# Mutating a minibinder against an HxlR-type helix-turn-helix protein

The binder covered a mostly helical surface on an HTH hxlR-type domain-containing protein from Actinomycetes. One side of that surface mixed charged and nonpolar residues near the N-terminus, and the other was a largely hydrophobic stretch toward the C-terminus.

Target sequence: MAARGGCKAVVADKWSMRVVSDLGAGPRRFTDLKRGLEGISQRMLTVTLRSLERDGIVTRTVLQVMPPNVTYELTPMGTAMLEAATPLLRWSTDYLPRITEARADYDARPGD

Starting binder, 77 residues: SFARLMKYFFVYVGLRLAEKLGLTPEETDEYDRLIEEAFREAQAREEAGEPDEEKTVRIFLNAFLRFLDYLAARRAA

Backbone model:
Amino acid sequence: MAARGGCKAVVADKWSMRVVSDLGAGPRRFTDLKRGLEGISQRMLTVTLRSLERDGIVTRTVLQVMPPNVTYELTPMGTAMLEAATPLLRWSTDYLPRITEARADYDARPGD
Amino acid sequence: SFARLMKYFFVYVGLRLAEKLGLTPEETDEYDRLIEEAFREAQAREEAGEPDEEKTVRIFLNAFLRFLDYLAARRAA
């Protein structure tokens, strides 16, 4: 068995989160998602969507019209996850320059 | 599980940081390593019958802050 099994799981989770990010702009059909996610195989997208649906992040809607319309979209939980990330991302981009500045000030003290 | 939810959240954050900050493959690998380490720690606590959502959040935030420190050091050099 691989000694670093946790590191391998991140690749699959990245495809999941790329799908989630794309759905942040609104509902999509499978072919729309595949086109927007350059490099994803049909098999990988199928597995990814099923996993996200099982986890309650994405929902699949089938409209009973002619022809049937199948779309994927974020659930309220999925939308909330994207919204929760926004302030953290903003804080992080602000914080990085400040830590760089603080380190520069510190390093300019004794011995610099 | 809560650990899995937090992992999803921080994987998404990592993708967005990579876009915003132009992370290199090496920097992305370090981010991934730190998040996987946090996930394994949180998951082990859950499996040991010690689930604690506040502690799990702190584990992931600590990993995230360690990444920001790492990134700042690389970009200062």

The binder's first helix lay across both regions, helix 2 met the target near V10 and K14, and helix 3 ran along target residues L88 to I99. All structures and binding changes here were computed, and none was observed in an experiment. Every mutation was in the binder, and each variant was compared with the running best, initially the starting sequence.

## 1. F64->H

Predicted binding strength for the F64->H variant was higher than for the running best. In helix 3, phenylalanine had rested against target L88 and S92. Histidine kept the L88 contact and hydrogen-bonded to S92, so a ring with a polar partner for the serine hydroxyl probably suited this spot. H64 was carried forward.

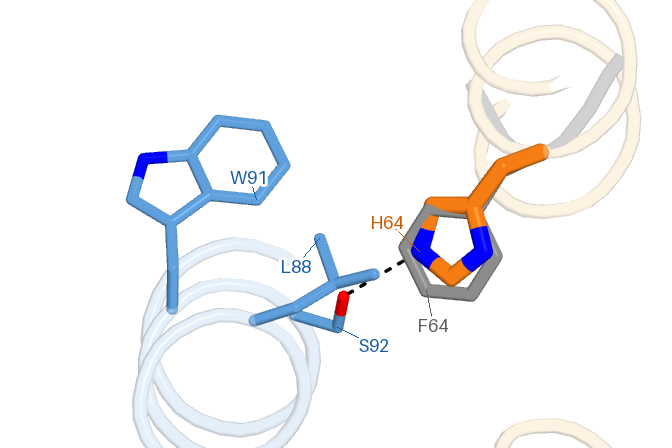
F64->H beside target L88, W91 and S92, with the old side chain gray, the new one orange and target residues blue. Here and below, any dashes link polar atoms that lie close in one sampled model; the description keeps to bonds found in a majority of the models.

## 2. H64->Y

H64->Y left an equally good binder in the prediction. Tyrosine also touched target L88 and hydrogen-bonded to S92, with some added packing against the serine. That fit the idea that a hydrogen-bonding ring mattered more than its exact shape. The running best kept H64.

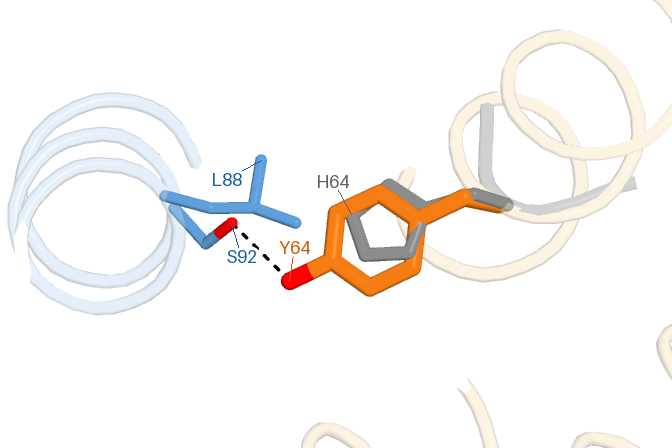
H64->Y with target L88 and S92.

## 3. R16->K

Modelled engagement of the target by the R16->K variant persisted essentially unchanged. Both of these helix 1 side chains leaned on target L89, presumably through their hydrocarbon stems, so the guanidinium group seemed to offer nothing special. R16 stayed.

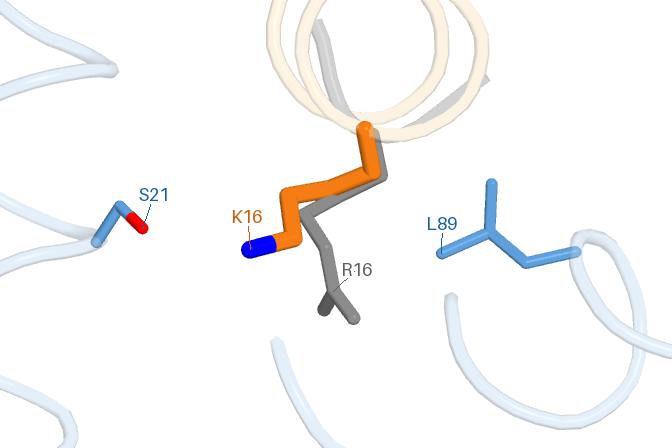
R16->K near target S21 and L89.

## 4. D32->N

Our model suggested that D32->N severely hindered recognition of the target. The aspartate in helix 2 had formed a salt bridge with target K14. Asparagine, similar in size but neutral, made no lasting contact, and binder V11 also lost its packing against K14. The charge probably both attracted the lysine and held it in place. D32 was retained.

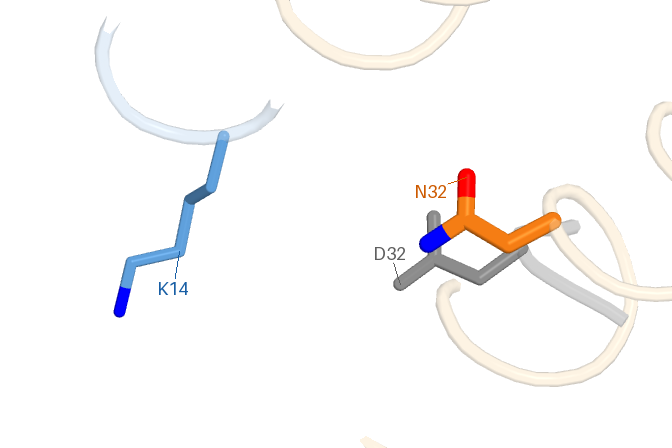
D32->N with target K14.

## 5. L15->H

Binding strength for the L15->H variant was predicted to be far lower than for the running best. The helix 1 leucine had nestled against target M17 and R18, whereas the variant could not be placed reliably on the target. A polar ring may have been a poor match for methionine and the arginine's stem. L15 remained.

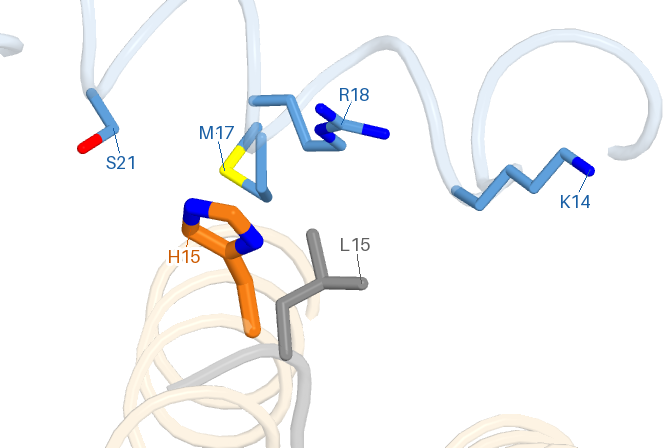
L15->H among target K14, M17, R18 and S21.

## 6. L15->I

L15->I left the binder about as good as before, by computation. Isoleucine preserved the contacts with target M17 and R18. Set beside the histidine result, this suggested that the site wanted an aliphatic side chain but tolerated different branching. The running best kept leucine.

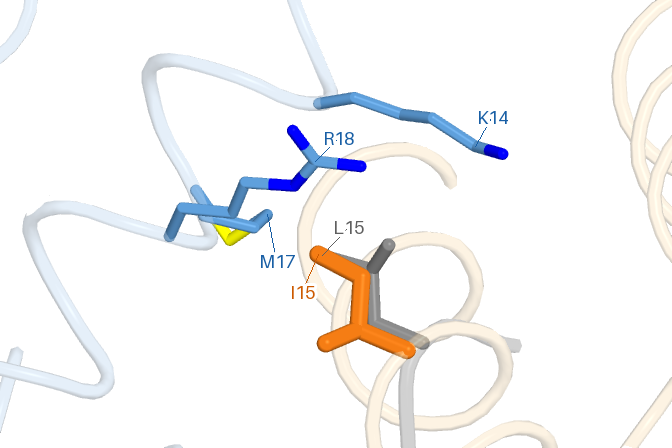
L15->I with target K14, M17 and R18.

## 7. Y8->K + K20->I

Predicted engagement of the target by the Y8->K + K20->I variant intensified. Binder Y8 had lain against target M17, D55 and I57, donating a hydrogen bond to D55. Lysine kept the M17 contact and formed salt bridges with target D13 and D55, while binder R4 lost its own bridge to D13. Farther along helix 1, isoleucine touched target T93 as lysine had.

A positive charge between the aspartates was an attractive explanation, but the mutations came together and neither could take sole credit. Both were carried forward.

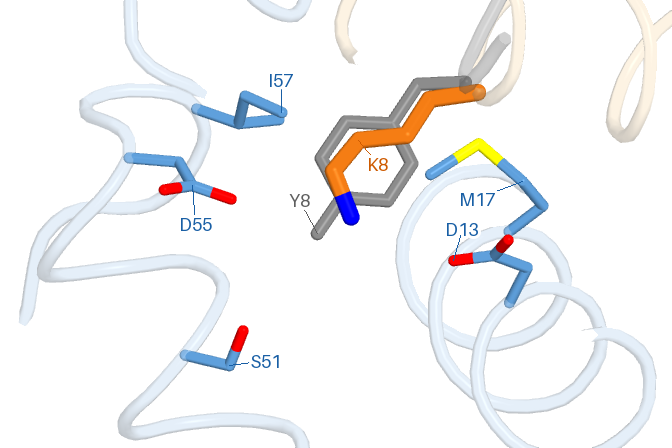
Y8->K with target D13, M17, S51, D55 and I57.

## 8. K8->Y + H64->F

The model suggested that K8->Y + H64->F hindered recognition of the target. Restoring tyrosine traded the salt bridges with target D13 and D55 for the earlier packing and D55 hydrogen bond, and binder R4 paired with D13 again. Phenylalanine gave up the hydrogen bond to target S92. Either reversion could have contributed, and neither was kept.

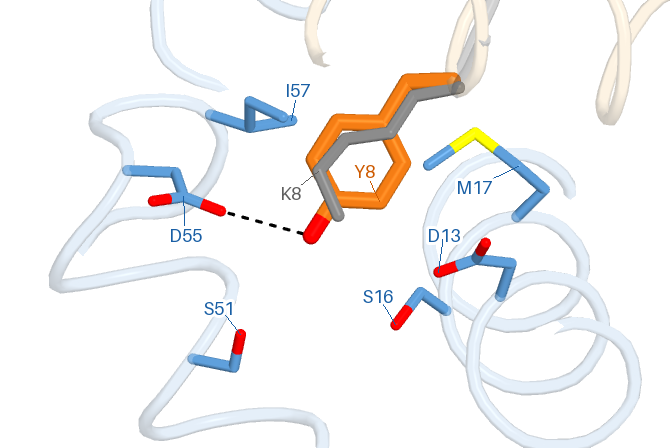
K8->Y with target D13, S16, M17, S51, D55 and I57.

## 9. Y12->N + L15->N

Computed binding strength for the Y12->N + L15->N variant fell far below that of the running best. Binder Y12 had spanned target M17, S21, L82 and A85, while L15 had covered K14, M17 and R18. With both replaced, no dependable binding arrangement emerged. Small polar amides probably could not replace this nonpolar surface in the middle of helix 1, though their separate effects were unresolved. The pair was discarded.

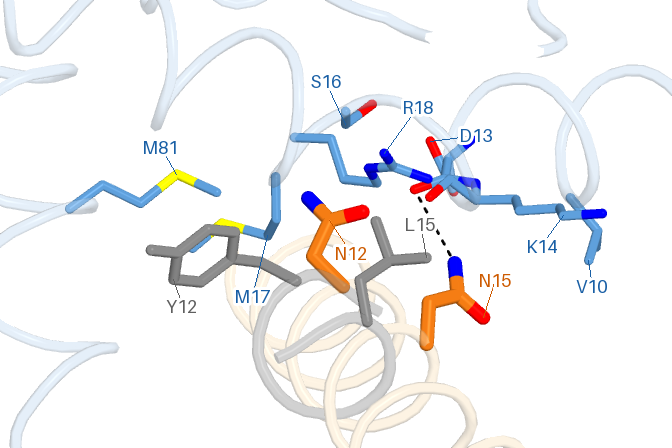
Y12->N + L15->N near target V10, D13, K14, M17, R18 and M81.

## 10. R16->F + L68->E

R16->F + L68->E left a much weaker binder in the prediction. Binder R16 had touched target L89, and L68 in helix 3 had sat against target W91, S92 and Y95. The variant's position on the target was too uncertain to read new contacts. Burying a carboxylate beside aromatic rings could have been costly, but the rigid phenylalanine might also have fitted badly. Neither was adopted.

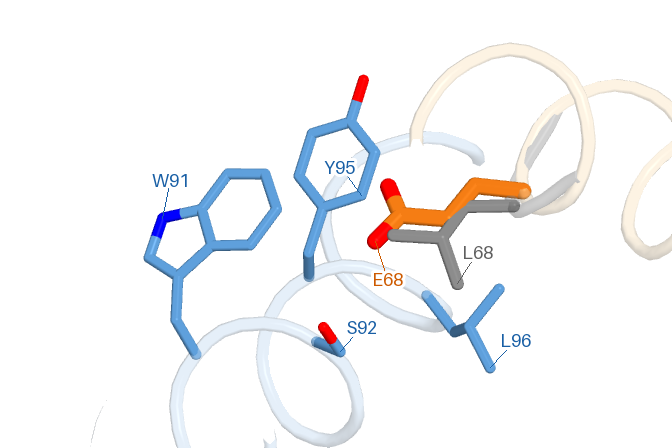
L68->E, overlaid on the earlier design's pose, with target W91, S92, Y95 and L96.

## 11. L68->M

Engagement of the target by the L68->M variant was computed to hold about steady. Methionine kept the contact with target S92 but exchanged W91 and Y95 for L96 and I99. A flexible hydrophobic chain apparently found comparable packing farther along the same target helix. L68 stayed.

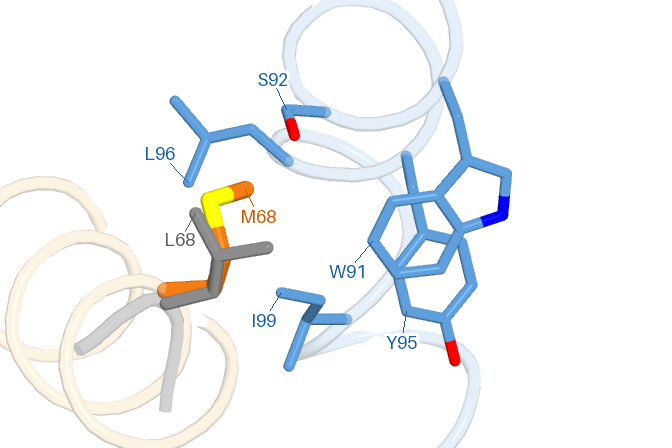
L68->M with target W91, S92, Y95, L96 and I99.

## 12. H64->F

Our model suggested that H64->F on its own impaired recognition of the target. Phenylalanine touched target L88 and S92 but could not hydrogen-bond to the serine, and binder L21 lost contact with target L96. This supported the hydrogen-bond reading of variants 1 and 2. It also meant that variant 8's decline could not be pinned on position 8. H64 was retained.

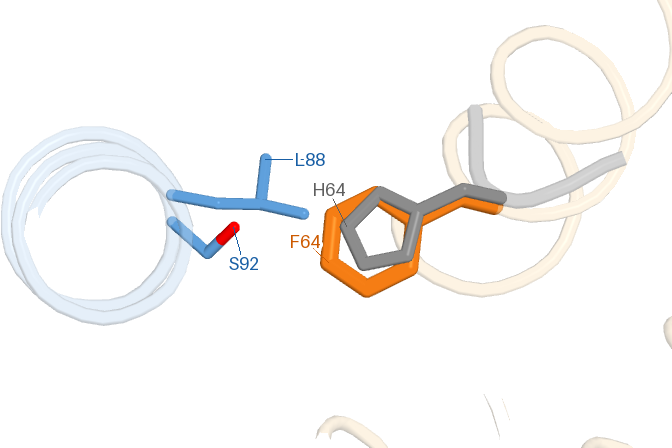
H64->F beside target L88 and S92.

## 13. K7->L

Predicted binding strength for the K7->L variant rose above that of the running best. This helix 1 position gave up a salt bridge with target D13 and settled against target A9 and V10 instead. Binder V11 and I35 also gained contact with V10, and binder E36 reached target C7.

With binder K8 already pairing with D13, the bridge from position 7 may have been dispensable, while leucine seemed to complete a small hydrophobic cluster. L7 was carried forward.

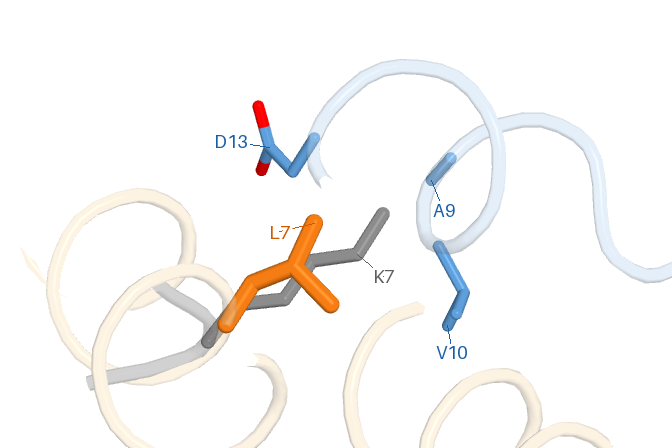
K7->L with target A9, V10 and D13.

## 14. L7->Y + Y12->H

L7->Y + Y12->H left a far weaker binder, as modelled. Tyrosine at position 7 only grazed target V10 and D13, binder V11 and I35 lost V10, and binder E36 lost target G6. Histidine at position 12 kept target M17 and L82 but no longer reached S21 or A85. Packing thinned at both sites, so the blame could not be divided. Both mutations were dropped.

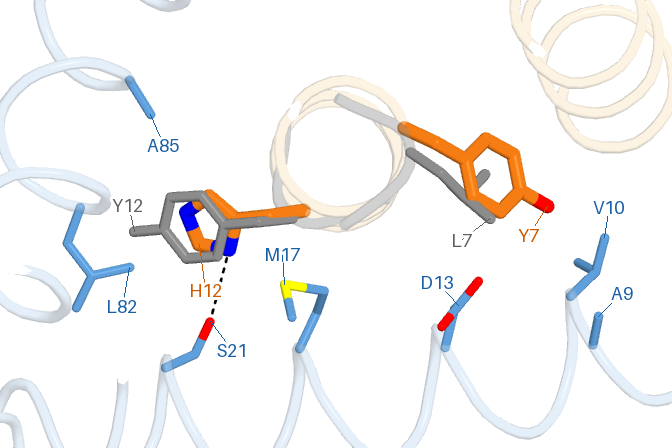
L7->Y + Y12->H with target A9, V10, D13, M17, S21, L82 and A85.

## 15. L21->M + L71->V

Modelled engagement of the target by the L21->M + L71->V variant stayed about the same. Methionine in helix 1 still touched target T93 and L96, and valine in helix 3 still met L96. This edge of the interface seemed tolerant of modest hydrophobic swaps, at least in combination. Both leucines remained.

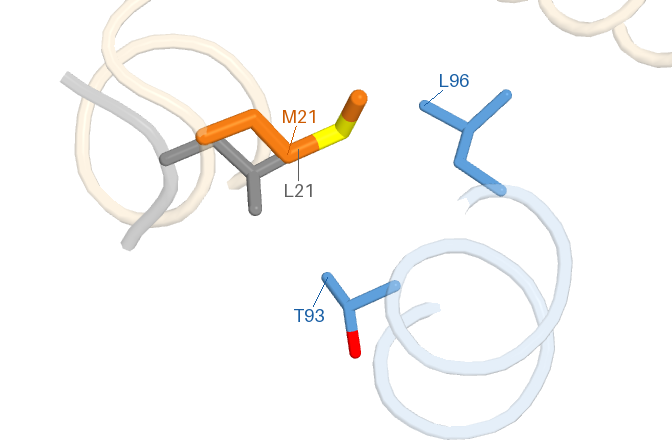
L21->M with target T93 and L96.

## 16. Y12->E

The model suggested that Y12->E sharply hindered recognition of the target. Glutamate retained target M17 and L82 but lost S21 and A85, and it put a charge into mostly nonpolar surroundings. This single mutation showed the position's own importance in the predictions. Asparagine, histidine and glutamate were all smaller and more polar than tyrosine, so the large ring was probably needed to fill the site. Y12 stayed.

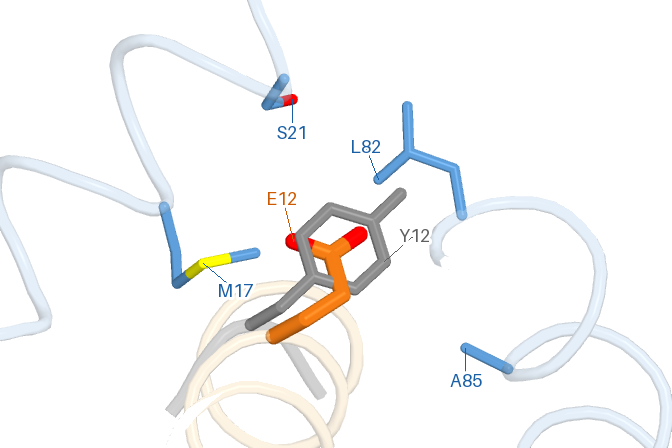
Y12->E among target M17, S21, L82 and A85.

## 17. L68->Y

Binding strength for the L68->Y variant was predicted to be much lower than for the running best. Tyrosine kept leucine's contacts with target W91 and S92, reached I99 and added a hydrogen bond to S92, so the contacts did not explain the loss. Since methionine had been tolerated, one possibility was that a rigid, bulky ring strained the fit. L68 was kept.

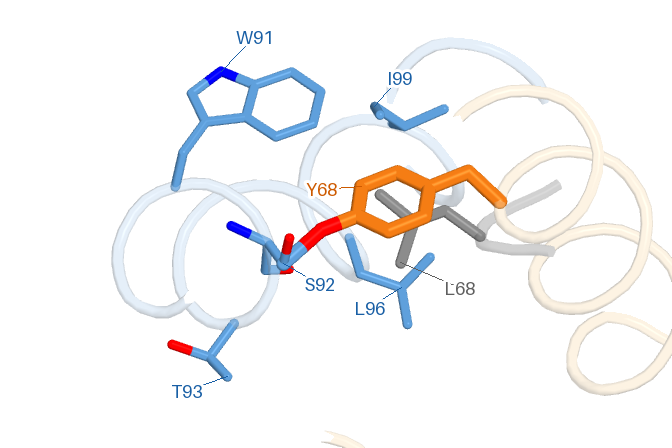
L68->Y with target W91, S92, T93, L96 and I99.

## 18. D29->P

D29->P left the binder no better or worse to any clear degree in the prediction. Neither residue at this helix 2 position touched the target consistently. Proline can disrupt helices, but no cost was apparent here. The running best kept D29.

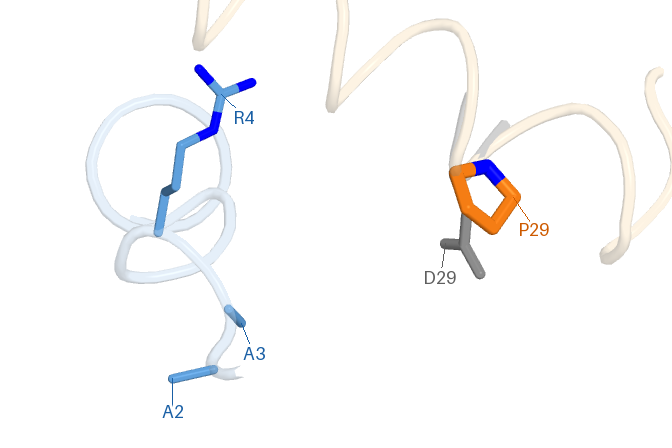
D29->P with target A2, A3 and R4.

## 19. L7->F + A72->V

Predicted engagement of the target by the L7->F + A72->V variant waned. Phenylalanine touched target V10 and D13 rather than A9 and V10. Binder K8 lost its salt bridge to D13, and binder V11 and I35 lost V10. In helix 3, valine packed against target I99, which alanine had only brushed, and binder L68 gained target L96.

The disturbance around V10 resembled that in variant 14, hinting that aromatic rings fitted position 7 poorly, although neither was tested alone. The pair was not adopted.

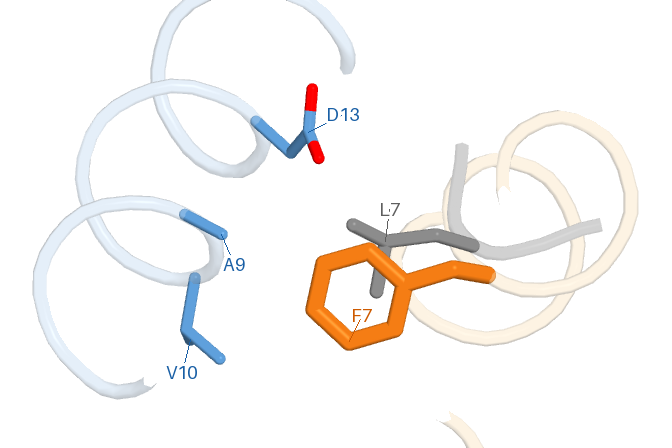
L7->F with target A9, V10 and D13.

## The final design and what this target wants

The best design overall was variant 13, carrying K7->L + Y8->K + K20->I + F64->H. It was predicted to bind far better than the starting design, with a confidently modelled interface.

Final sequence: SFARLMLKFFVYVGLRLAEILGLTPEETDEYDRLIEEAFREAQAREEAGEPDEEKTVRIFLNAHLRFLDYLAARRAA

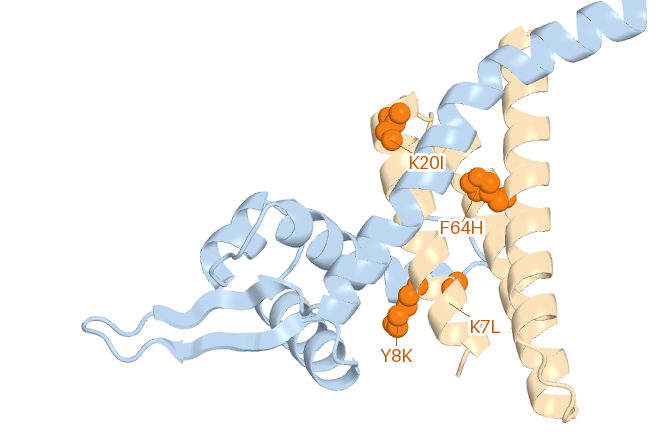
The whole final complex, with the target pale blue, the binder pale orange and side chains that differ from the start as orange spheres.

The predictions favored a hydrophobic core on helix 1: a large aromatic at binder position 12 against target M17, S21, L82 and A85, and leucine or isoleucine at 15 against target M17 and R18. Leucine at 7 suited target A9 and V10. Binder F9, F10 and V13 covered the target's M81 to L88 stretch, but were never varied.

Around that core, the predictions favored a negative charge at binder position 32 for target K14. Lysine at 8 paired with target D13 and D55, though its benefit was never separated from that of I20. On helix 3, they favored histidine or tyrosine at 64 to hydrogen-bond with target S92, and leucine or methionine at 68. Binder positions 16, 21 and 71 accepted conservative swaps, and 29 accepted proline.

The changes to avoid, according to the predictions, were neutralizing binder D32, putting smaller polar residues at 12 or polar ones at 15, returning to phenylalanine at 64, and placing tyrosine at 68. Aromatics at 7 and glutamate at 68 were also suspect, on the weaker evidence of paired mutations.